Target, a MerR family transcriptional regulator from Flavobacteriaceae: MDTQLIHLNDFCTSYEIEITFITELYNYDIIELKRVDDHQFIPLEELPKVEKMVRLHQDLNINIEGLEAVHQLLERNSAMQEELRLLKQKLNRLDAI

Starting nanobody, numbered sequentially along its chain: QVQLVESGGGLVQAGGSLRLSCAASGFTISDYYMAWYRQAPGKQRELVAAILSSGSKAQADFVKGRFTISRGNAKNTVYLQMNSLSVEDTAVYYCATDIKLLRRLGIDYWGQGTQVTVSS

Folding the sequences together gives this model.
């Protein structure tokens, strides 16, 4: 049965990536992991971010320190896009009045 | 140009089934994370099920095995088979993906959604 968690070993095997790379993402506060007994899991909500970090590493050869920088910039960019969306909503309401 | 078009929603009685489709264009679905989300009135959008580029599948706890995500790579289409539907499943269902490496964290693209209404 599918779950809201993916076992870290299964993920790493599927993507041909070392477990230490994923634990470094966790150690740098880029992603969240859950530990149940002696096993580590990737929460369902974290999957797109983990997959993106793996793609950046494997396709663009970005190391963990570079991924921390990319993560901070992407976080900032997402916040700016949301602020812009909200400001556009305010402008549309003012124009409609 | 990336486009996601959902279909297959509608009105169904409780206990019934629906199959949602998400036709994708502008990219190859098997290369990316694909997911179904839903949003009921007055609630936040929530993840229903996902399929990773590897083919691994995951679903939210509230699905309880009733829904199955799959993909038809030849048709570039993602599916959500929904069985044993209840009134609580009434929502707009969205197809979603994350394609661009540097555009944003999280979901890049959303479809317009398809309404699922479950009557008692």
């Amino acid at each position: 049965m599918d779950t809201q968690l993916i076992h870290l070993n299964d993920f790493c095997t599927s993507y041909e990536i070392e477990i230490t790379f994923i634990t470094e993402l966790y150690n740098y506060d880029i992603i969240e992991l859950k530990r149940v007994d002696d096993h580590q899991f990737i929460p369902l909500e974290e999957l797109p971010k983990v997959e993106k970090m793996v793609r950046l590493h494997q396709d663009l050869n970005i190391n963990i320190e570079g991924l921390e920088a990319v993560h901070q910039l992407l976080e900032r960019n997402s916040a700016m896009q949301e602020e812009l969306r909200l400001l556009k909503q305010k402008l549309n309401r003012l124009d409609a009045i | 140009q990336v486009q996601l078009v959902e279909s297959g929603g509608g009105l169904v009685q409780a206990g019934g089934s629906l199959r949602l489709s998400c036709a994708a264009s502008g990219f190859t679905i098997s290369d990316y994370y694909m997911a179904w989300y839903r949003q009921a009135p007055g609630k936040q959008r929530e993840l229903v099920a996902a399929i990773l580029s590897s083919g691994s599948k995951a679903q939210a706890d509230f699905v309880k095995g009733r829904f199955t995500i799959s993909r038809g790579n030849a048709k570039n289409t993602v599916y959500l088979q929904m069985n044993s539907l209840s009134v609580e499943d009434t929502a707009v269902y969205y197809c979603a993906t994350d394609i661009k490496l540097l555009r944003r964290l999280g979901i890049d693209y959303w479809g317009q959604g398809t309404q699922v209404t479950v009557s008692s």

All structures and effects on binding described here are computed predictions, not laboratory measurements.

## Mutant p.Lys57Arg

Lys57, in the binder's CDR2, only grazes the target's Asp2. The swap p.Lys57Arg is predicted to be neutral, and the starting design remains the parent sequence. Arginine brushes target Met1, Thr3 and Ile6, while binder Leu105 loses a backbone hydrogen bond with target Ser78. Neither positive side chain seems to find a firm partner here.

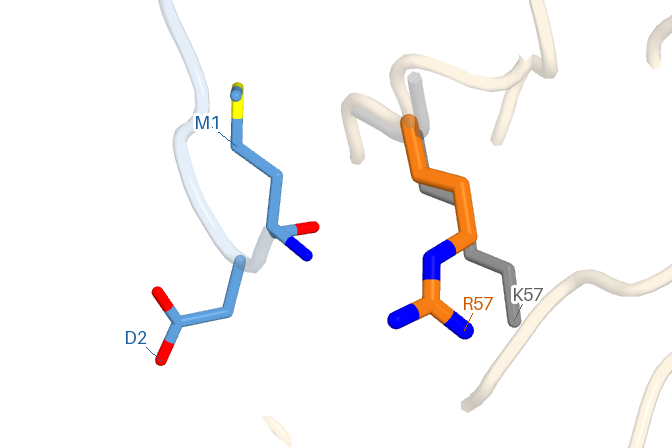
The p.Lys57Arg swap beside target Met1 and Asp2, with the old side chain in gray, the new one in orange and target residues in blue. The close-ups each come from a single predicted structure, whose polar contacts are dashed; the text counts only contacts that most of the models share.

## Mutant p.Tyr32Asp

In CDR1, p.Tyr32Asp replaces a ring that lightly touches target Glu51 and Arg55. The modelled interface deteriorates sharply, and Tyr32 stays. The mutant has no reliable placement on the target, so its contacts are unknown. Aspartate may be repelled by target Glu51, and it offers no broad face to lay against Arg55.

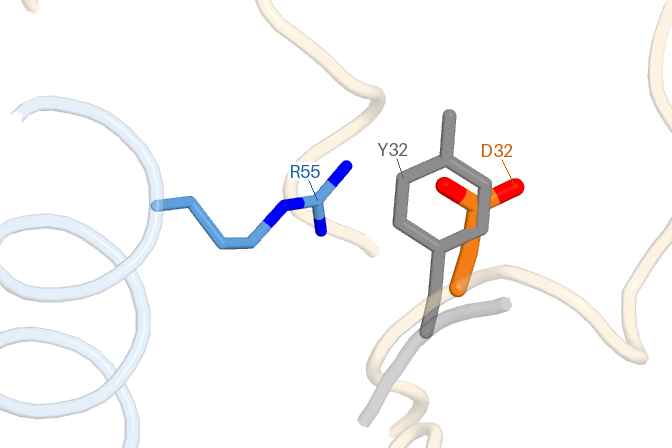
The p.Tyr32Asp swap with target Arg55.

## Mutant p.Ala58Leu

Ala58 of CDR2 makes faint contact with target Thr3, Ile6, Leu44 and Leu47. Enlarging it through p.Ala58Leu is predicted to be deleterious, so the parent sequence is unchanged. No dependable model of the complex results. Although the surroundings are largely hydrophobic, they probably leave room for only a small side chain.

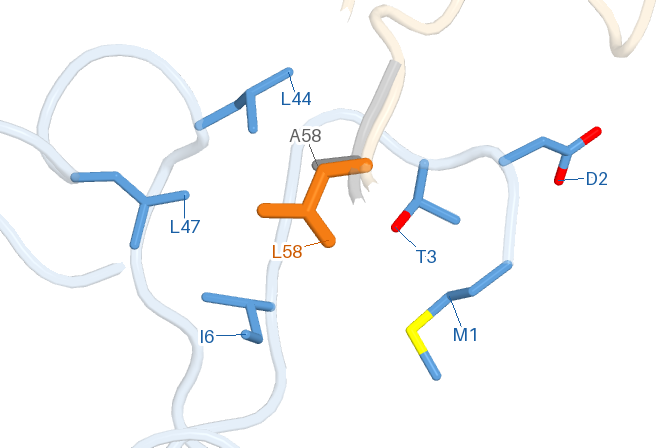
The p.Ala58Leu swap among target Met1, Asp2, Thr3, Ile6, Leu44 and Leu47.

## Mutant p.Leu105Asp

The swap p.Leu105Asp alters a CDR3 leucine that rests against target Lys49, Leu74 and Glu75 and shares a backbone hydrogen bond with Ser78. It is predicted to be strongly deleterious and is dropped. How the mutant would dock is uncertain. A short, charged side chain probably cannot replace leucine's nonpolar packing, and it would be costly to bury.

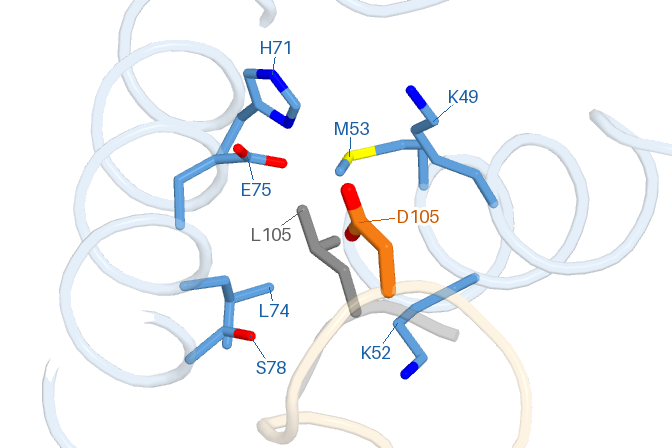
The p.Leu105Asp swap with target Lys49, Lys52, Met53, His71, Leu74, Glu75 and Ser78.

## Mutant p.Ile99Tyr

Ile99 in CDR3 meets the target through a backbone hydrogen bond with Arg55. With p.Ile99Tyr the modelled interface deteriorates, and isoleucine is retained. The predicted arrangement is too uncertain to yield contacts. One possibility is that the branched isoleucine supports a loop shape that the larger ring disturbs.

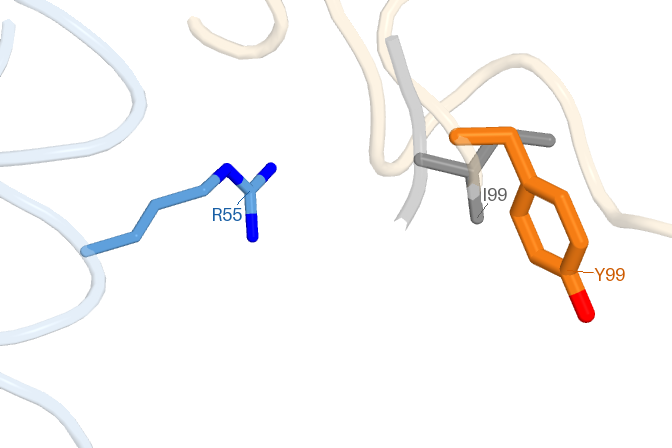
The p.Ile99Tyr swap next to target Arg55.

## Mutant p.Ser56Asp

Ser56 of CDR2 sits just within reach of the target's Ser14. The swap p.Ser56Asp is predicted to be beneficial and enters the parent sequence. Asp56 forms a hydrogen bond with that target serine. Its carboxylate reaches farther than a serine hydroxyl and is a good acceptor, which likely turns a glancing contact into a defined one.

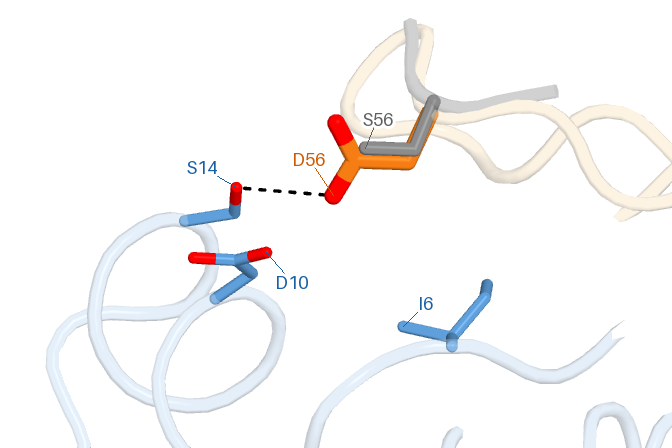
The p.Ser56Asp swap with target Ile6, Asp10 and Ser14.

## Mutant p.Arg104Leu

In the updated parent sequence, Arg104 of CDR3 hydrogen-bonds to target Gln81 and has a backbone hydrogen bond with Lys52. The modelled interface deteriorates under p.Arg104Leu, which is not kept. Leucine merely skims target Lys52, and two neighbouring backbone hydrogen bonds also vanish: binder Arg103 with target Gln81, and binder Leu105 with target Ser78. The long, polar arginine may help hold this whole stretch against the target helix.

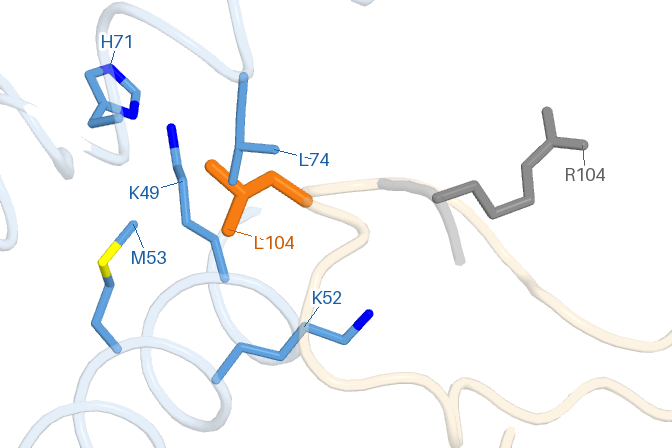
The p.Arg104Leu swap, with the old binder laid onto the new pose, near target Lys49, Lys52, Met53, His71 and Leu74.

## Mutant p.Leu52Ile

Leu52 of CDR2 nestles among target Ile6, Phe11, Tyr15 and Leu47. Exchanging it for its isomer, p.Leu52Ile, is predicted to be deleterious, and leucine stays. Isoleucine touches the same residues, so the contacts alone do not explain the result. Branching closer to the backbone may suit the shape of this hydrophobic patch less well.

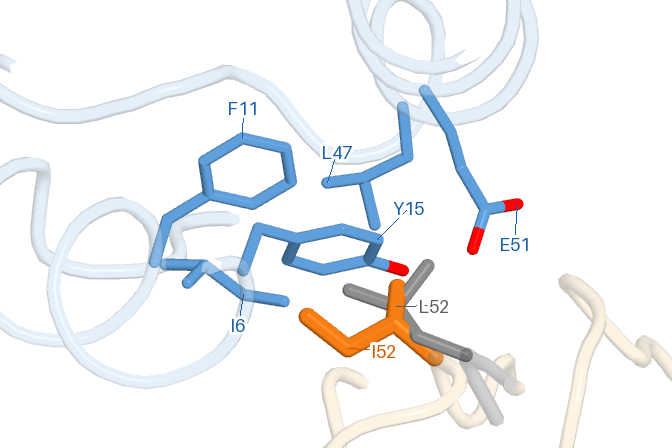
The p.Leu52Ile swap among target Ile6, Phe11, Tyr15, Leu47 and Glu51.

## Mutant p.Arg104Thr

The swap p.Arg104Thr puts a small polar residue in place of the CDR3 arginine that bonds with target Lys52 and Gln81. The modelled interface deteriorates, leaving the parent sequence as it is.

Threonine keeps the backbone bond with target Lys52 but loses the bond to Gln81. Binder Asp98 gains a salt bridge with target Arg55, and binder Leu102 settles against target Leu56. However, binder Tyr32 stops packing against target Arg55, and binder Tyr33 and Arg103 lose backbone bonds with target Glu51 and Gln81, respectively. Both replacements at position 104 give up the Gln81 contacts, suggesting that arginine's reach matters.

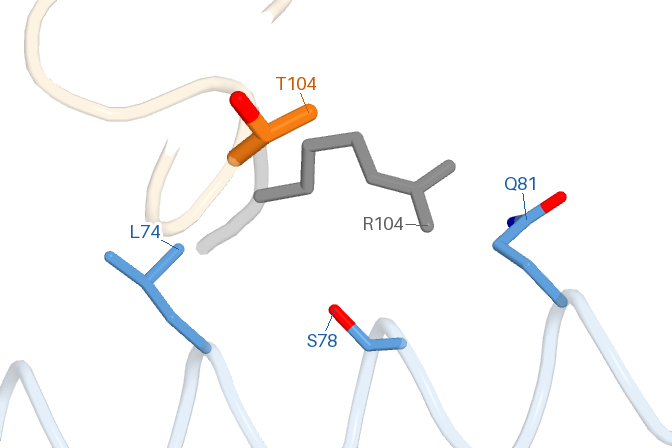
The p.Arg104Thr swap with target Leu74, Ser78 and Gln81.

## Mutant p.Leu102Phe

Leu102 in CDR3 is in loose contact with target Leu56, Val70, Leu74 and Asn77. With p.Leu102Phe the modelled interface improves, and this mutant becomes the parent sequence. The ring lies against target Leu56, Leu60 and Val70, probably filling a hydrophobic space that leucine leaves partly empty.

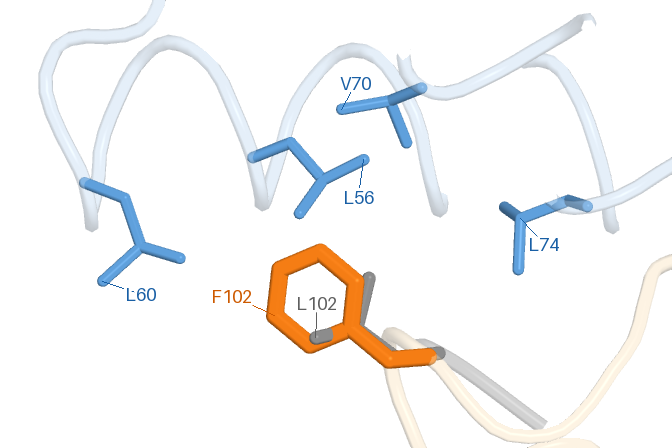
The p.Leu102Phe swap among target Leu56, Leu60, Val70 and Leu74.

## Mutant p.Ile107Pro

Ile107, farther along CDR3, has no consistent contact with the target. The swap p.Ile107Pro is predicted to be beneficial and is carried forward. Proline has no steady partner either, so direct contacts offer no explanation. Its ring restricts the backbone and might favor the loop shape that fits the target.

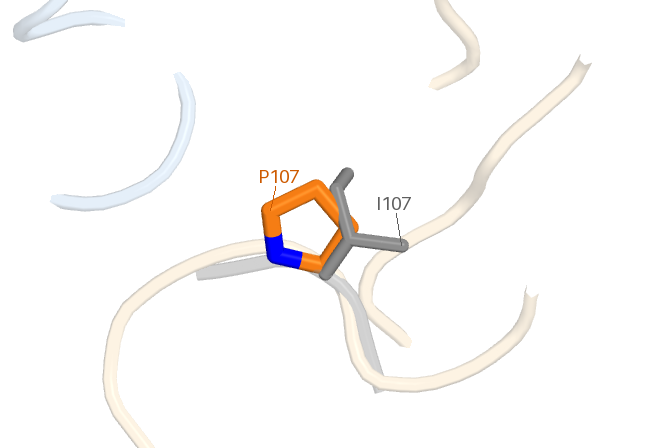
The p.Ile107Pro swap, with no target residue close enough to draw.

## Mutant p.Asp31Ile

In CDR1, p.Asp31Ile replaces an aspartate that makes no lasting target contact. The effect is predicted to be strongly deleterious, and Asp31 remains. Isoleucine also lacks a stable contact, leaving the cause unclear. The aspartate may help shape CDR1, or its charge may complement the target's basic residues from a distance.

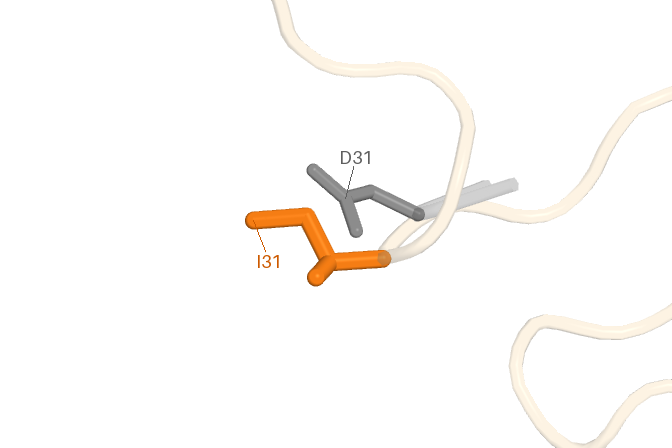
The p.Asp31Ile swap, with no target residue near enough to be shown.

## Mutant p.Leu101Glu

Leu101 of CDR3 leans on target Arg55 and Leu56 and has a backbone hydrogen bond with Lys52. The modelled interface deteriorates greatly with p.Leu101Glu, which is discarded. Glutamate keeps the backbone bond and the contact with target Leu56, and it even forms salt bridges with Lys52 and Arg55. These apparently do not repay the cost of losing leucine's nonpolar surface and stripping water from a charge.

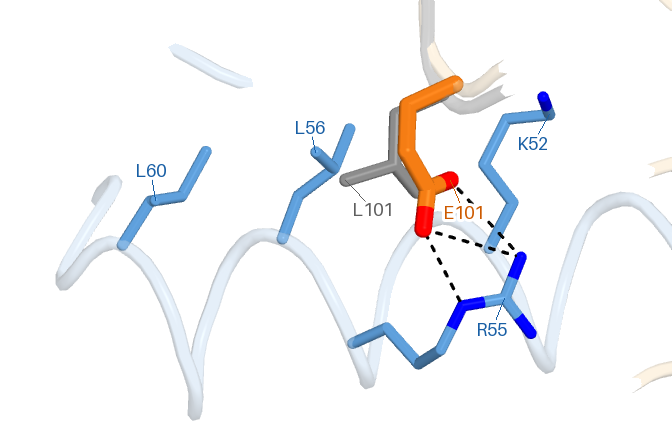
The p.Leu101Glu swap with target Lys52, Arg55, Leu56 and Leu60.

## Mutant p.Leu52Tyr

The swap p.Leu52Tyr brings an aromatic ring to the CDR2 position that sits against target Ile6, Phe11, Tyr15 and Leu47. It is predicted to be highly deleterious, and the parent sequence keeps Leu52. No trustworthy docked structure emerges. Tyrosine is probably too bulky, and together with the isoleucine result this suggests a site sensitive to both size and shape.

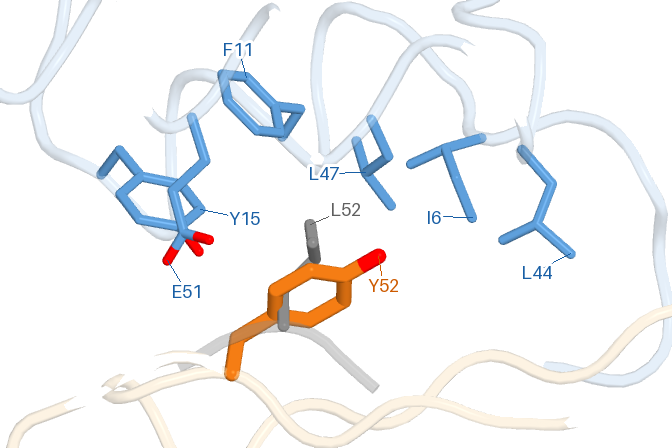
The p.Leu52Tyr swap among target Ile6, Phe11, Tyr15, Leu44, Leu47 and Glu51.

## Mutant p.Leu105Lys

Leu105 of CDR3 now contacts target Lys49, His71, Leu74 and Glu75, and it retains its backbone bond with Ser78. Under p.Leu105Lys the modelled interface deteriorates severely, so leucine is kept. The mutant cannot be placed with confidence. Since charges of both signs fare badly here, the site likely calls for nonpolar packing despite the charged target residues around it.

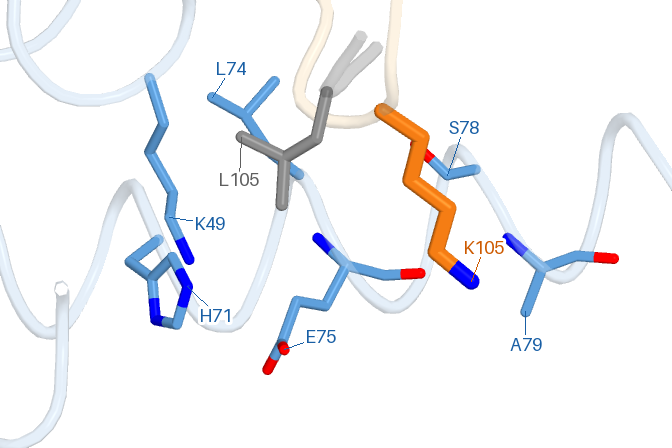
The p.Leu105Lys mutant laid onto the earlier design's pose, with target Lys49, His71, Leu74, Glu75, Ser78 and Ala79.

## Mutant p.Asp56Trp

Asp56 in CDR2 hydrogen-bonds to the target's Ser14. Replacing it through p.Asp56Trp is predicted to be strongly deleterious, and aspartate stays. Tryptophan spreads over target Ile6, Asp10 and Ser14 without that bond. Binder Pro107 gains contact with target Pro48, while binder Tyr33 loses its backbone bond with target Glu51. The large ring may nudge the binder out of position, trading hydrogen bonds for less useful packing.

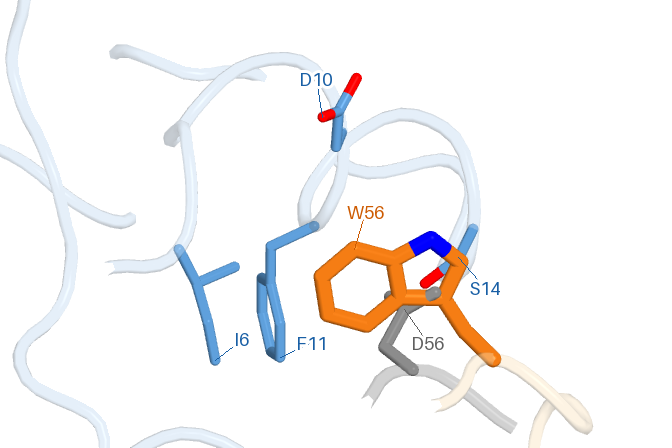
The p.Asp56Trp swap with target Ile6, Asp10, Phe11 and Ser14.

## Mutant p.Arg103Ser

Arg103 of CDR3 engages target Asn77 and Gln81 through backbone hydrogen bonds. The modelled interface improves with p.Arg103Ser, which joins the parent sequence. Serine preserves both bonds. Elsewhere, binder Asp56 gains packing against target Ile6, and binder Leu101 loses its backbone bond with target Lys52. These shifts do not clearly explain the gain, but shedding a long positive side chain may ease the fit near a basic part of the target.

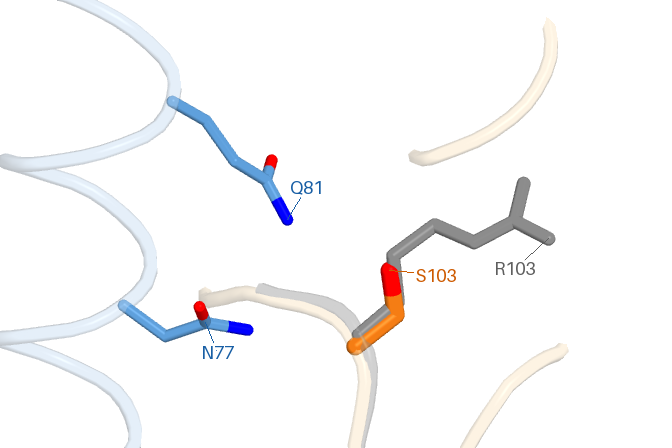
The p.Arg103Ser swap beside target Asn77 and Gln81.

## The resulting design

The best design overall combines p.Ser56Asp, p.Leu102Phe, p.Arg103Ser and p.Ile107Pro. Its modelled interface improves greatly on that of the starting nanobody and is predicted with confidence.

Final sequence: QVQLVESGGGLVQAGGSLRLSCAASGFTISDYYMAWYRQAPGKQRELVAAILSSGDKAQADFVKGRFTISRGNAKNTVYLQMNSLSVEDTAVYYCATDIKLFSRLGPDYWGQGTQVTVSS

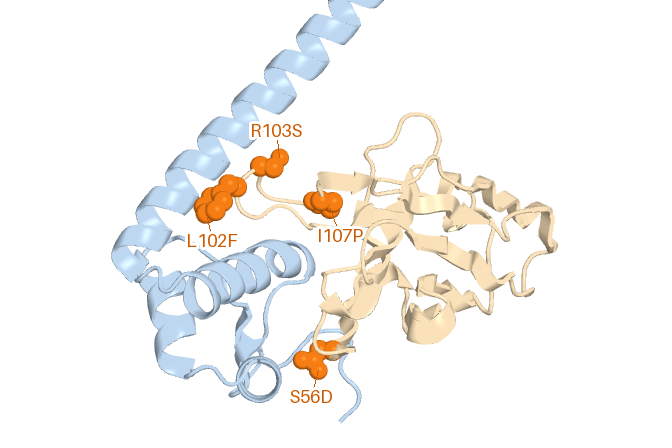
The whole final complex, with the target in pale blue, the binder in pale orange and the side chains that differ from the start as orange spheres.

## What the predictions favor

In CDR3, the predictions favor hydrophobic side chains against the target's helices: binder Leu101 on target Arg55 and Leu56, the larger Phe102 on target Leu56, Leu60 and Val70, and Leu105 on target Lys49, His71, Leu74 and Glu75. Polar links accompany them, including a salt bridge from binder Asp98 to target Lys52 and a hydrogen bond from the long Arg104 to target Gln81. Binder position 103 makes backbone bonds and does better with serine than with arginine. Ile99 and Pro107 are also preferred, perhaps for loop shape.

In CDR2, the models prefer leucine at 52 for the patch formed by target Ile6, Phe11, Tyr15 and Leu47, a compact hydrogen-bond acceptor such as aspartate at 56 for target Ser14, and a small residue at 58. In CDR1 they favor keeping Tyr32, which rests on target Arg55, and Asp31, despite its lack of steady contact. Binder Tyr33 and Ser53 both bond with target Glu51, though no mutant tests them.

The predictions argue against charge at binder positions 101 and 105, aspartate at 32, shorter side chains at 104, and extra bulk at 52, 56, 58 or 99. A new salt bridge or broader packing is not enough in these models when it displaces a side chain that already suits its site.